Tuning an antibody Fv against a BON domain-containing protein

The target is a BON domain-containing protein from Cellulomonadaceae.

Target sequence: MADLDRARAAKARLRSDLAGRSGVSGVGIARGADGYHVRVNLERESDRTGVPGQVEGVPVDVRVSGTIRAGG

Starting Fv, with heavy (H:) and light (L:) chains each numbered sequentially: VH: EVQLVQSGAEVKKPGESLKISCKGSGYTFTRYYIGWVRQMPGKGLEWMGDIQIVLSEATYSEKFKVQVTISADKSISTAYLQWSSLKASDTAMYYCAREDNTGTRISVRYLDYWGQGTLVTVSS VL: DIVMTQTPLSLSVTPGQPASISCRSSQSLLFSGGINFLHWYLQKPGQSPQLLIYKASDRFSGVPDRFSGSGSGTDFTLKISRVEAEDVGVYYCSQVLQSPITFGQGTKVEIK

Nothing here comes from a measurement; every structure and every outcome is predicted.

Round 1. The swap H:p.Leu55Phe changes a CDR-H2 leucine that rests against the target's Met1, His37, Pro59 and Asp61 (target residues carry no prefix). The predicted effect is a tighter hold, and this variant becomes the reference, the design that new swaps build on. Phenylalanine keeps those neighbours and adds Val60, probably because its broad ring covers the strand surface more fully. Elsewhere, H:Ile106 meets Gly50 and H:Tyr33 leaves Gly53.

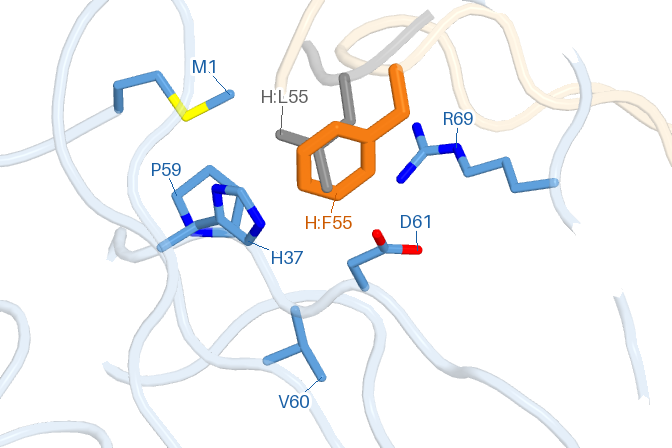
H:p.Leu55Phe, with the old side chain in gray, the new one in orange, and target residues including His37, Pro59, Val60 and Asp61 in blue. Here and below, any dashes link polar atoms that lie close in one sampled model; the text goes by what most predictions agree on, which may be fewer bonds.

Round 2. In CDR-L1, L:p.Phe37Asn replaces a ring lying against Thr49 and Gly50. Under this swap, predicted affinity goes down sharply, and the reference stands. The variant cannot be placed reliably on the target. A small polar amide is presumably a poor substitute for a flat ring against this loop.

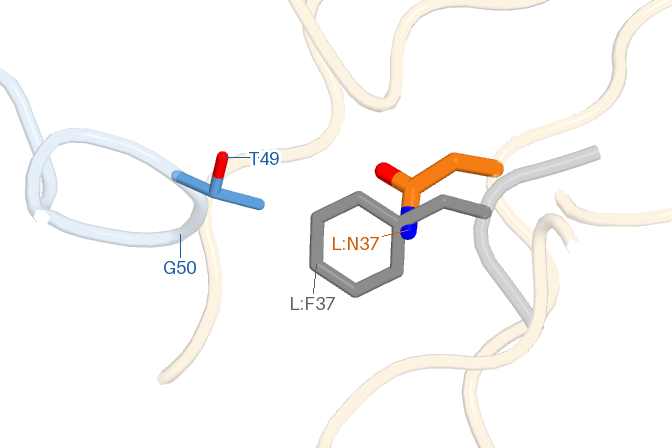
L:p.Phe37Asn beside target Thr49 and Gly50.

Round 3. H:p.Ile106Gln alters the CDR-H3 isoleucine that touches Gly50. Judged against the reference, the variant's modelled hold is far looser, so isoleucine stays. No dependable binding geometry emerges. The branched, nonpolar side chain may help shape CDR-H3 as well as touch the target.

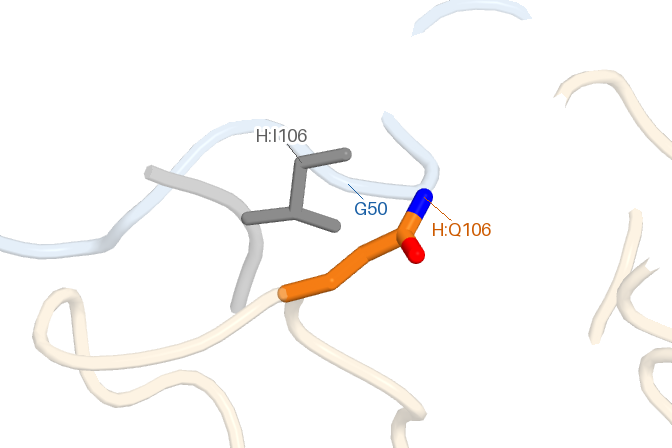
H:p.Ile106Gln next to target Gly50.

Round 4. H:p.Gln52Lys replaces a CDR-H2 glutamine that hydrogen-bonds to the backbone of Gly53 and Val60. The computed effect is a much looser hold, and the swap is dropped. Lysine loses those bonds and sits near the positively charged Arg48. An amide can both donate and accept hydrogen bonds, whereas lysine only donates, so lost bonding and repulsion probably both contribute.

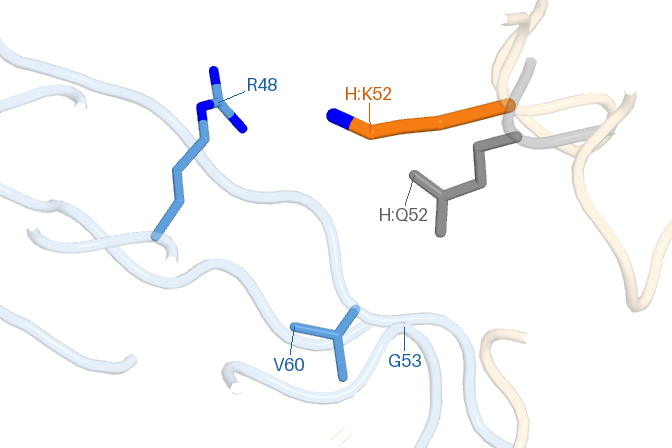
H:p.Gln52Lys among target Arg48, Gly53 and Val60.

Round 5. H:p.Glu57Lys reverses the charge of a CDR-H2 glutamate that forms a salt bridge with Arg69 but lies close to the acidic Asp61. Predicted affinity goes up, making this the new reference. Lysine pairs with Asp61 and hydrogen-bonds to the Val62 backbone, while H:Arg31 now leans on Gln54 and approaches the like-charged Arg6. Turning repulsion into attraction at Asp61 seems to outweigh losing the Arg69 bridge.

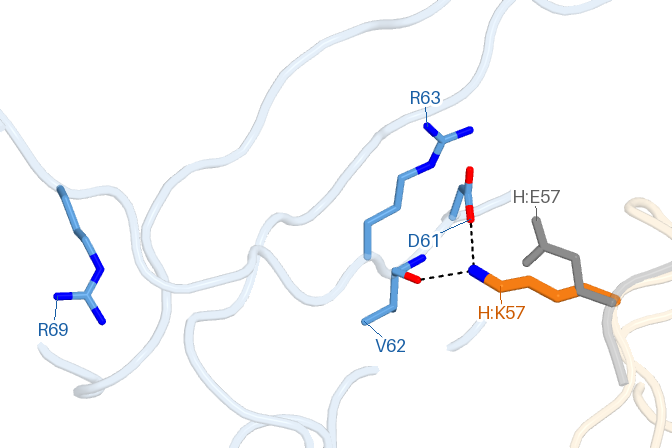
H:p.Glu57Lys with target Asp61, Val62, Arg63 and Arg69.

Round 6. H:p.Thr104Arg lengthens a CDR-H3 residue that only grazes Arg13 and Asp17. Against the reference, the predicted hold is neither firmer nor looser, and threonine is kept. Arginine merely brushes Asp17, suggesting that an opposite charge nearby adds little without a steady salt bridge.

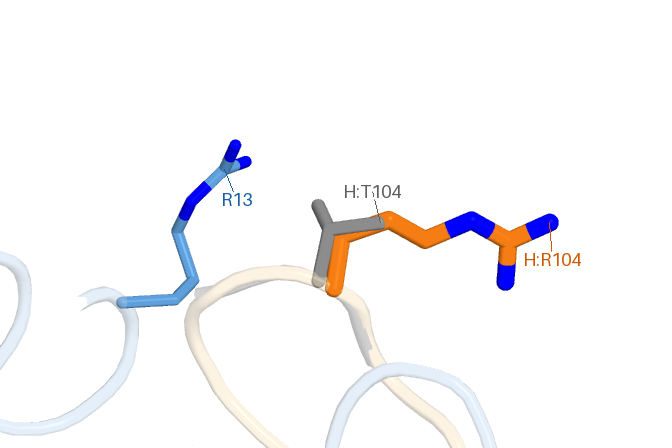
H:p.Thr104Arg near target Arg13.

Round 7. H:p.Gln52Leu, H:p.Phe55Val and H:p.Lys57Trp arrive together in CDR-H2. The glutamine bonds to Gly53 and Val60, the phenylalanine covers the patch around His37 and Pro59, and the lysine engages Asp61 and Val62. The predicted hold is far looser, leaving the reference unchanged. The complex has no trustworthy arrangement. Removing hydrogen bonds, a ring and a salt bridge at once likely explains this, though their shares cannot be separated.

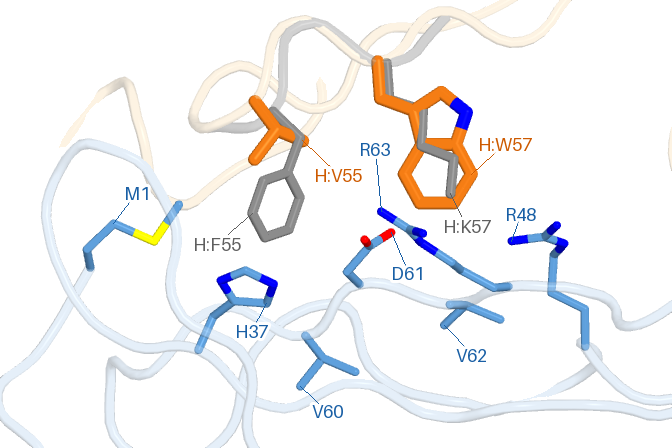
H:p.Lys57Trp and H:p.Phe55Val, overlaid on the earlier design's pose, with target His37, Val60, Asp61 and Val62.

Round 8. This round combines H:p.Val54Ile, H:p.Phe55Thr and H:p.Arg105Tyr. The valine touches Pro59, the phenylalanine covers its strand patch, and the CDR-H3 arginine forms a salt bridge with Asp17. Under these swaps, computed affinity falls steeply, and none is kept. The new contacts are too uncertain to read. Losing the ring or the charge pair could be responsible.

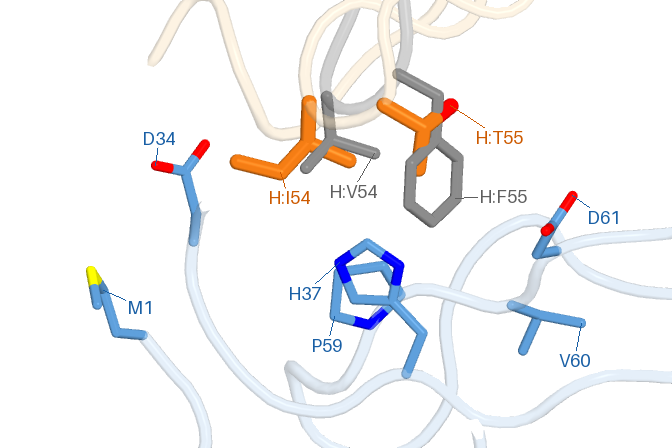
H:p.Phe55Thr and H:p.Val54Ile with target Asp34, His37, Pro59 and Asp61.

Round 9. H:p.Val54Trp puts a bulky ring in place of the CDR-H2 valine on Pro59. Compared with the reference, the modelled hold is about as firm, so valine remains. Tryptophan keeps Pro59 and reaches Asp34, but H:Phe55 loses Met1. The gain and loss may cancel.

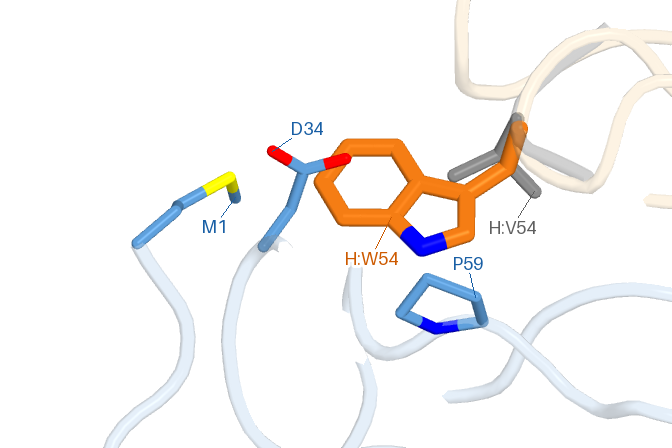
H:p.Val54Trp beside target Met1, Asp34 and Pro59.

Round 10. H:p.Phe55Thr, H:p.Lys57Val and H:p.Asn101Leu change the ring on the strand patch, the partner of Asp61, and a CDR-H3 asparagine that rests on Gly53 and bonds to it backbone to backbone. The expected effect is a far looser hold, and the reference stays. No clear docking arrangement is found. The CDR-H2 swaps remove features favored earlier, a plausible cause, although the leucine may also matter.

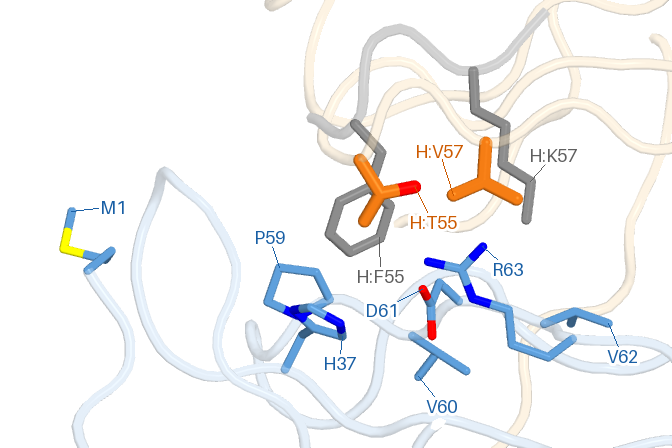
H:p.Phe55Thr and H:p.Lys57Val with target His37, Pro59, Asp61 and Val62.

Round 11. H:p.Phe55Trp enlarges the ring on the strand patch, alongside H:p.Ser107Leu and L:p.Phe31Leu. The CDR-H3 serine touches Pro52 and shares a backbone hydrogen bond with Gly50, while the CDR-L1 phenylalanine contacts Arg21 and Thr49. Predicted affinity goes down a long way, and all three are discarded. Where the variant would sit is unclear. Crowding at H:55 or H:107 is possible, as is poorer packing at L:31.

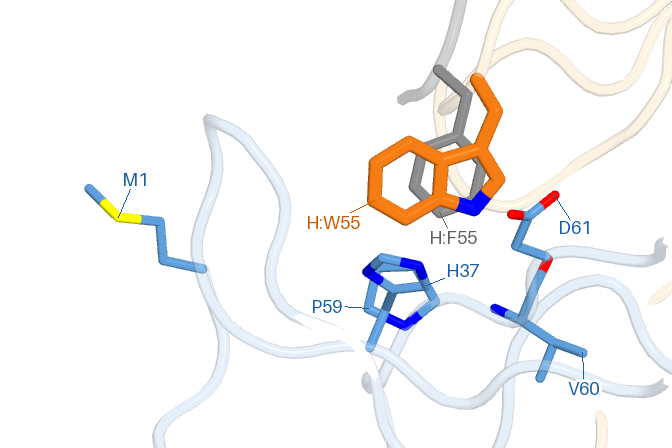
H:p.Phe55Trp with target Met1, His37, Pro59, Val60 and Asp61.

Round 12. The swaps are H:p.Arg31Tyr, H:p.Asp100His and H:p.Ser107Ala. The CDR-H1 arginine lies near Arg6 and meets Gln54 through packing and a backbone hydrogen bond. The CDR-H3 aspartate has no lasting target contact, and the serine sits at Gly50 and Pro52. Judged against the reference, the predicted hold is firmer, and all three carry forward. Tyrosine rests on Gly57, histidine makes no steady contact, and alanine preserves the serine's interactions. H:Ile106 and L:Phe37 ease away from Gly50. Relief of repulsion with Arg6 may help, but no single swap can be credited.

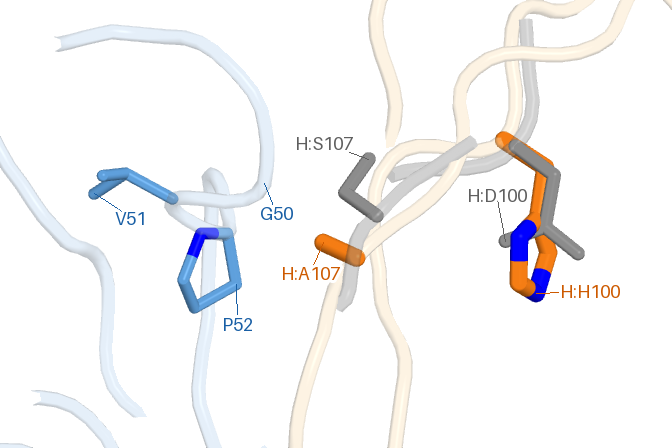
H:p.Ser107Ala and H:p.Asp100His with target Gly50, Val51 and Pro52.

Round 13. H:p.Tyr31Phe changes the tyrosine on Gly57, while H:p.Phe55Leu and H:p.Ala107Ser restore the starting residues at the strand patch and at Gly50 and Pro52. The computed effect is a looser hold, so the reference is retained. H:Phe31 contacts Gln54 instead of Gly57, leucine gives up Val60, and serine matches alanine's contacts. H:Tyr33 regains Gly53 and H:Gly103 bonds to the Gln54 backbone, but H:Thr104 loses a backbone hydrogen bond to Arg13. Round 1 suggests that leucine accounts for at least part of the decline.

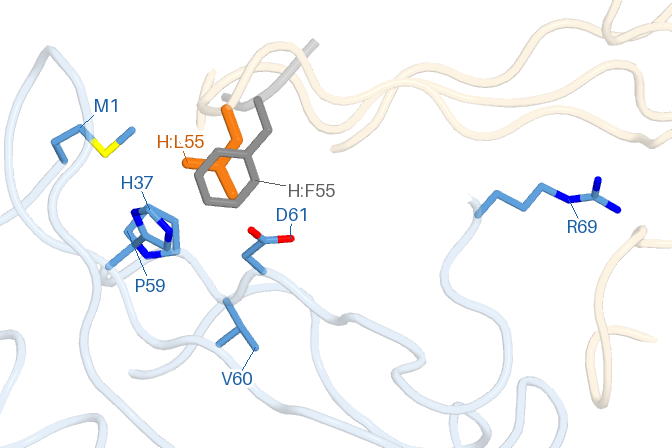
H:p.Phe55Leu with target His37, Pro59, Val60 and Asp61.

Round 14. H:p.Phe55Tyr adds a hydroxyl to the ring touching Met1, His37, Pro59, Val60 and Asp61. Under this swap, predicted affinity drops sharply, and phenylalanine stays. Tyrosine hydrogen-bonds to His37 but loses Met1 and Pro59. H:Gln52 also loses its bond to Gly53, while H:Tyr31 picks up Gln54. Accommodating the hydroxyl probably shifts the ring and its loop, costing more than the new bond returns.

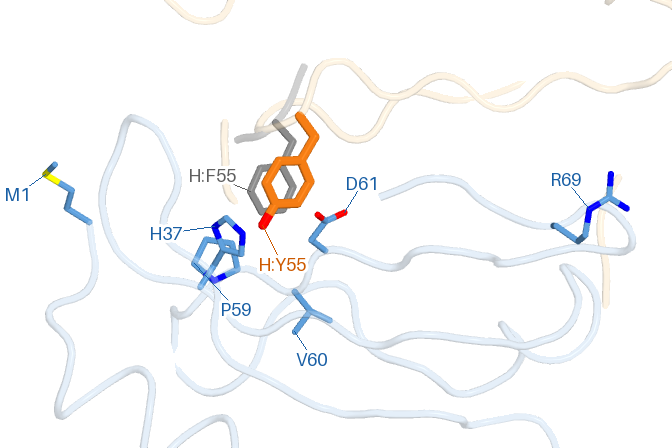
H:p.Phe55Tyr with target Met1, His37, Pro59, Val60 and Asp61.

Round 15. L:p.Phe37Thr shrinks the CDR-L1 residue resting on Thr49. Beside the reference, the variant's modelled hold is much looser, and it is set aside. Threonine makes no steady target contact, L:Phe31 picks up Gly50, and H:Thr104 loses its bond to Arg13. Together with round 2, this suggests that small polar residues cannot supply the ring's reach and packing.

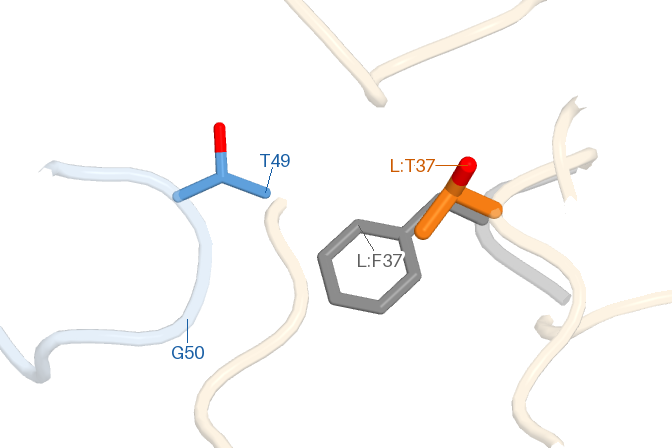
L:p.Phe37Thr beside target Thr49 and Gly50.

Round 16. H:p.Thr102Ser and H:p.Ile106Asn in CDR-H3 join L:p.Leu97Asn in CDR-L3. The threonine touches Gln54, the isoleucine now only skims Gly50, and the leucine lies against Thr49 with a backbone hydrogen bond to it. The predicted effect is a looser hold, and the swaps are dropped. Serine keeps Gln54, H:Asn106 brushes Arg21 and Gly50, and L:Asn97 retains the bond but not the packing. Both CDR-L1 phenylalanines gain Gly50 and H:Tyr33 gains Gly53, while H:Thr104 loses its Arg13 bond. Reduced nonpolar cover over Thr49 is one possible cause.

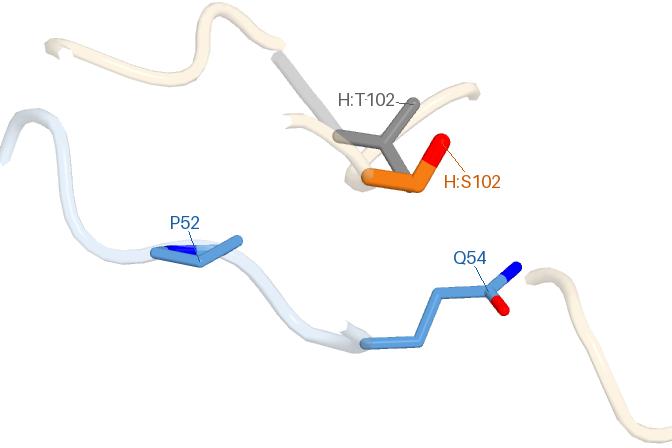
H:p.Thr102Ser near target Pro52 and Gln54.

The best design overall is the round 12 variant, carrying H:p.Arg31Tyr, H:p.Leu55Phe, H:p.Glu57Lys, H:p.Asp100His and H:p.Ser107Ala. It is predicted to bind far better than the start, with moderate confidence in its modelled interface.

Final sequence: VH: EVQLVQSGAEVKKPGESLKISCKGSGYTFTYYYIGWVRQMPGKGLEWMGDIQIVFSKATYSEKFKVQVTISADKSISTAYLQWSSLKASDTAMYYCAREHNTGTRIAVRYLDYWGQGTLVTVSS VL: DIVMTQTPLSLSVTPGQPASISCRSSQSLLFSGGINFLHWYLQKPGQSPQLLIYKASDRFSGVPDRFSGSGSGTDFTLKISRVEAEDVGVYYCSQVLQSPITFGQGTKVEIK

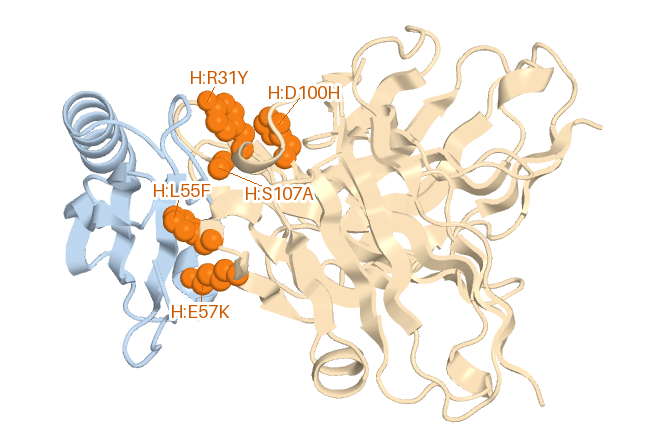
The final complex, with the target in pale blue, the binder in pale orange, and side chains that differ from the start as orange spheres.

Along the target's Pro59 to Val62 strand, the predictions favor a closely matched CDR-H2: glutamine at H:52 for backbone hydrogen bonds, phenylalanine at H:55 for packing, and a positive lysine at H:57 facing Asp61. H:54 accepts extra bulk without benefit, and the framework residue H:Lys74 pairs with Asp34.

Along the Thr49 to Gly57 loop, they favor nonpolar cover over Thr49, most clearly from L:Phe37, with L:Phe31 and L:Leu97 alongside. CDR-H3 supplies backbone hydrogen bonds from H:101, H:104 and H:107, and fares better with isoleucine than glutamine at H:106. Tyrosine at H:31, histidine at H:100 and alanine at H:107 are supported only as a set.

The predictions argue against lysine at H:52 near Arg48, an acid at H:57 near Asp61, and small polar residues at L:37. They also discourage replacing H:Phe55, where even one added hydroxyl brings a large expected loss of affinity.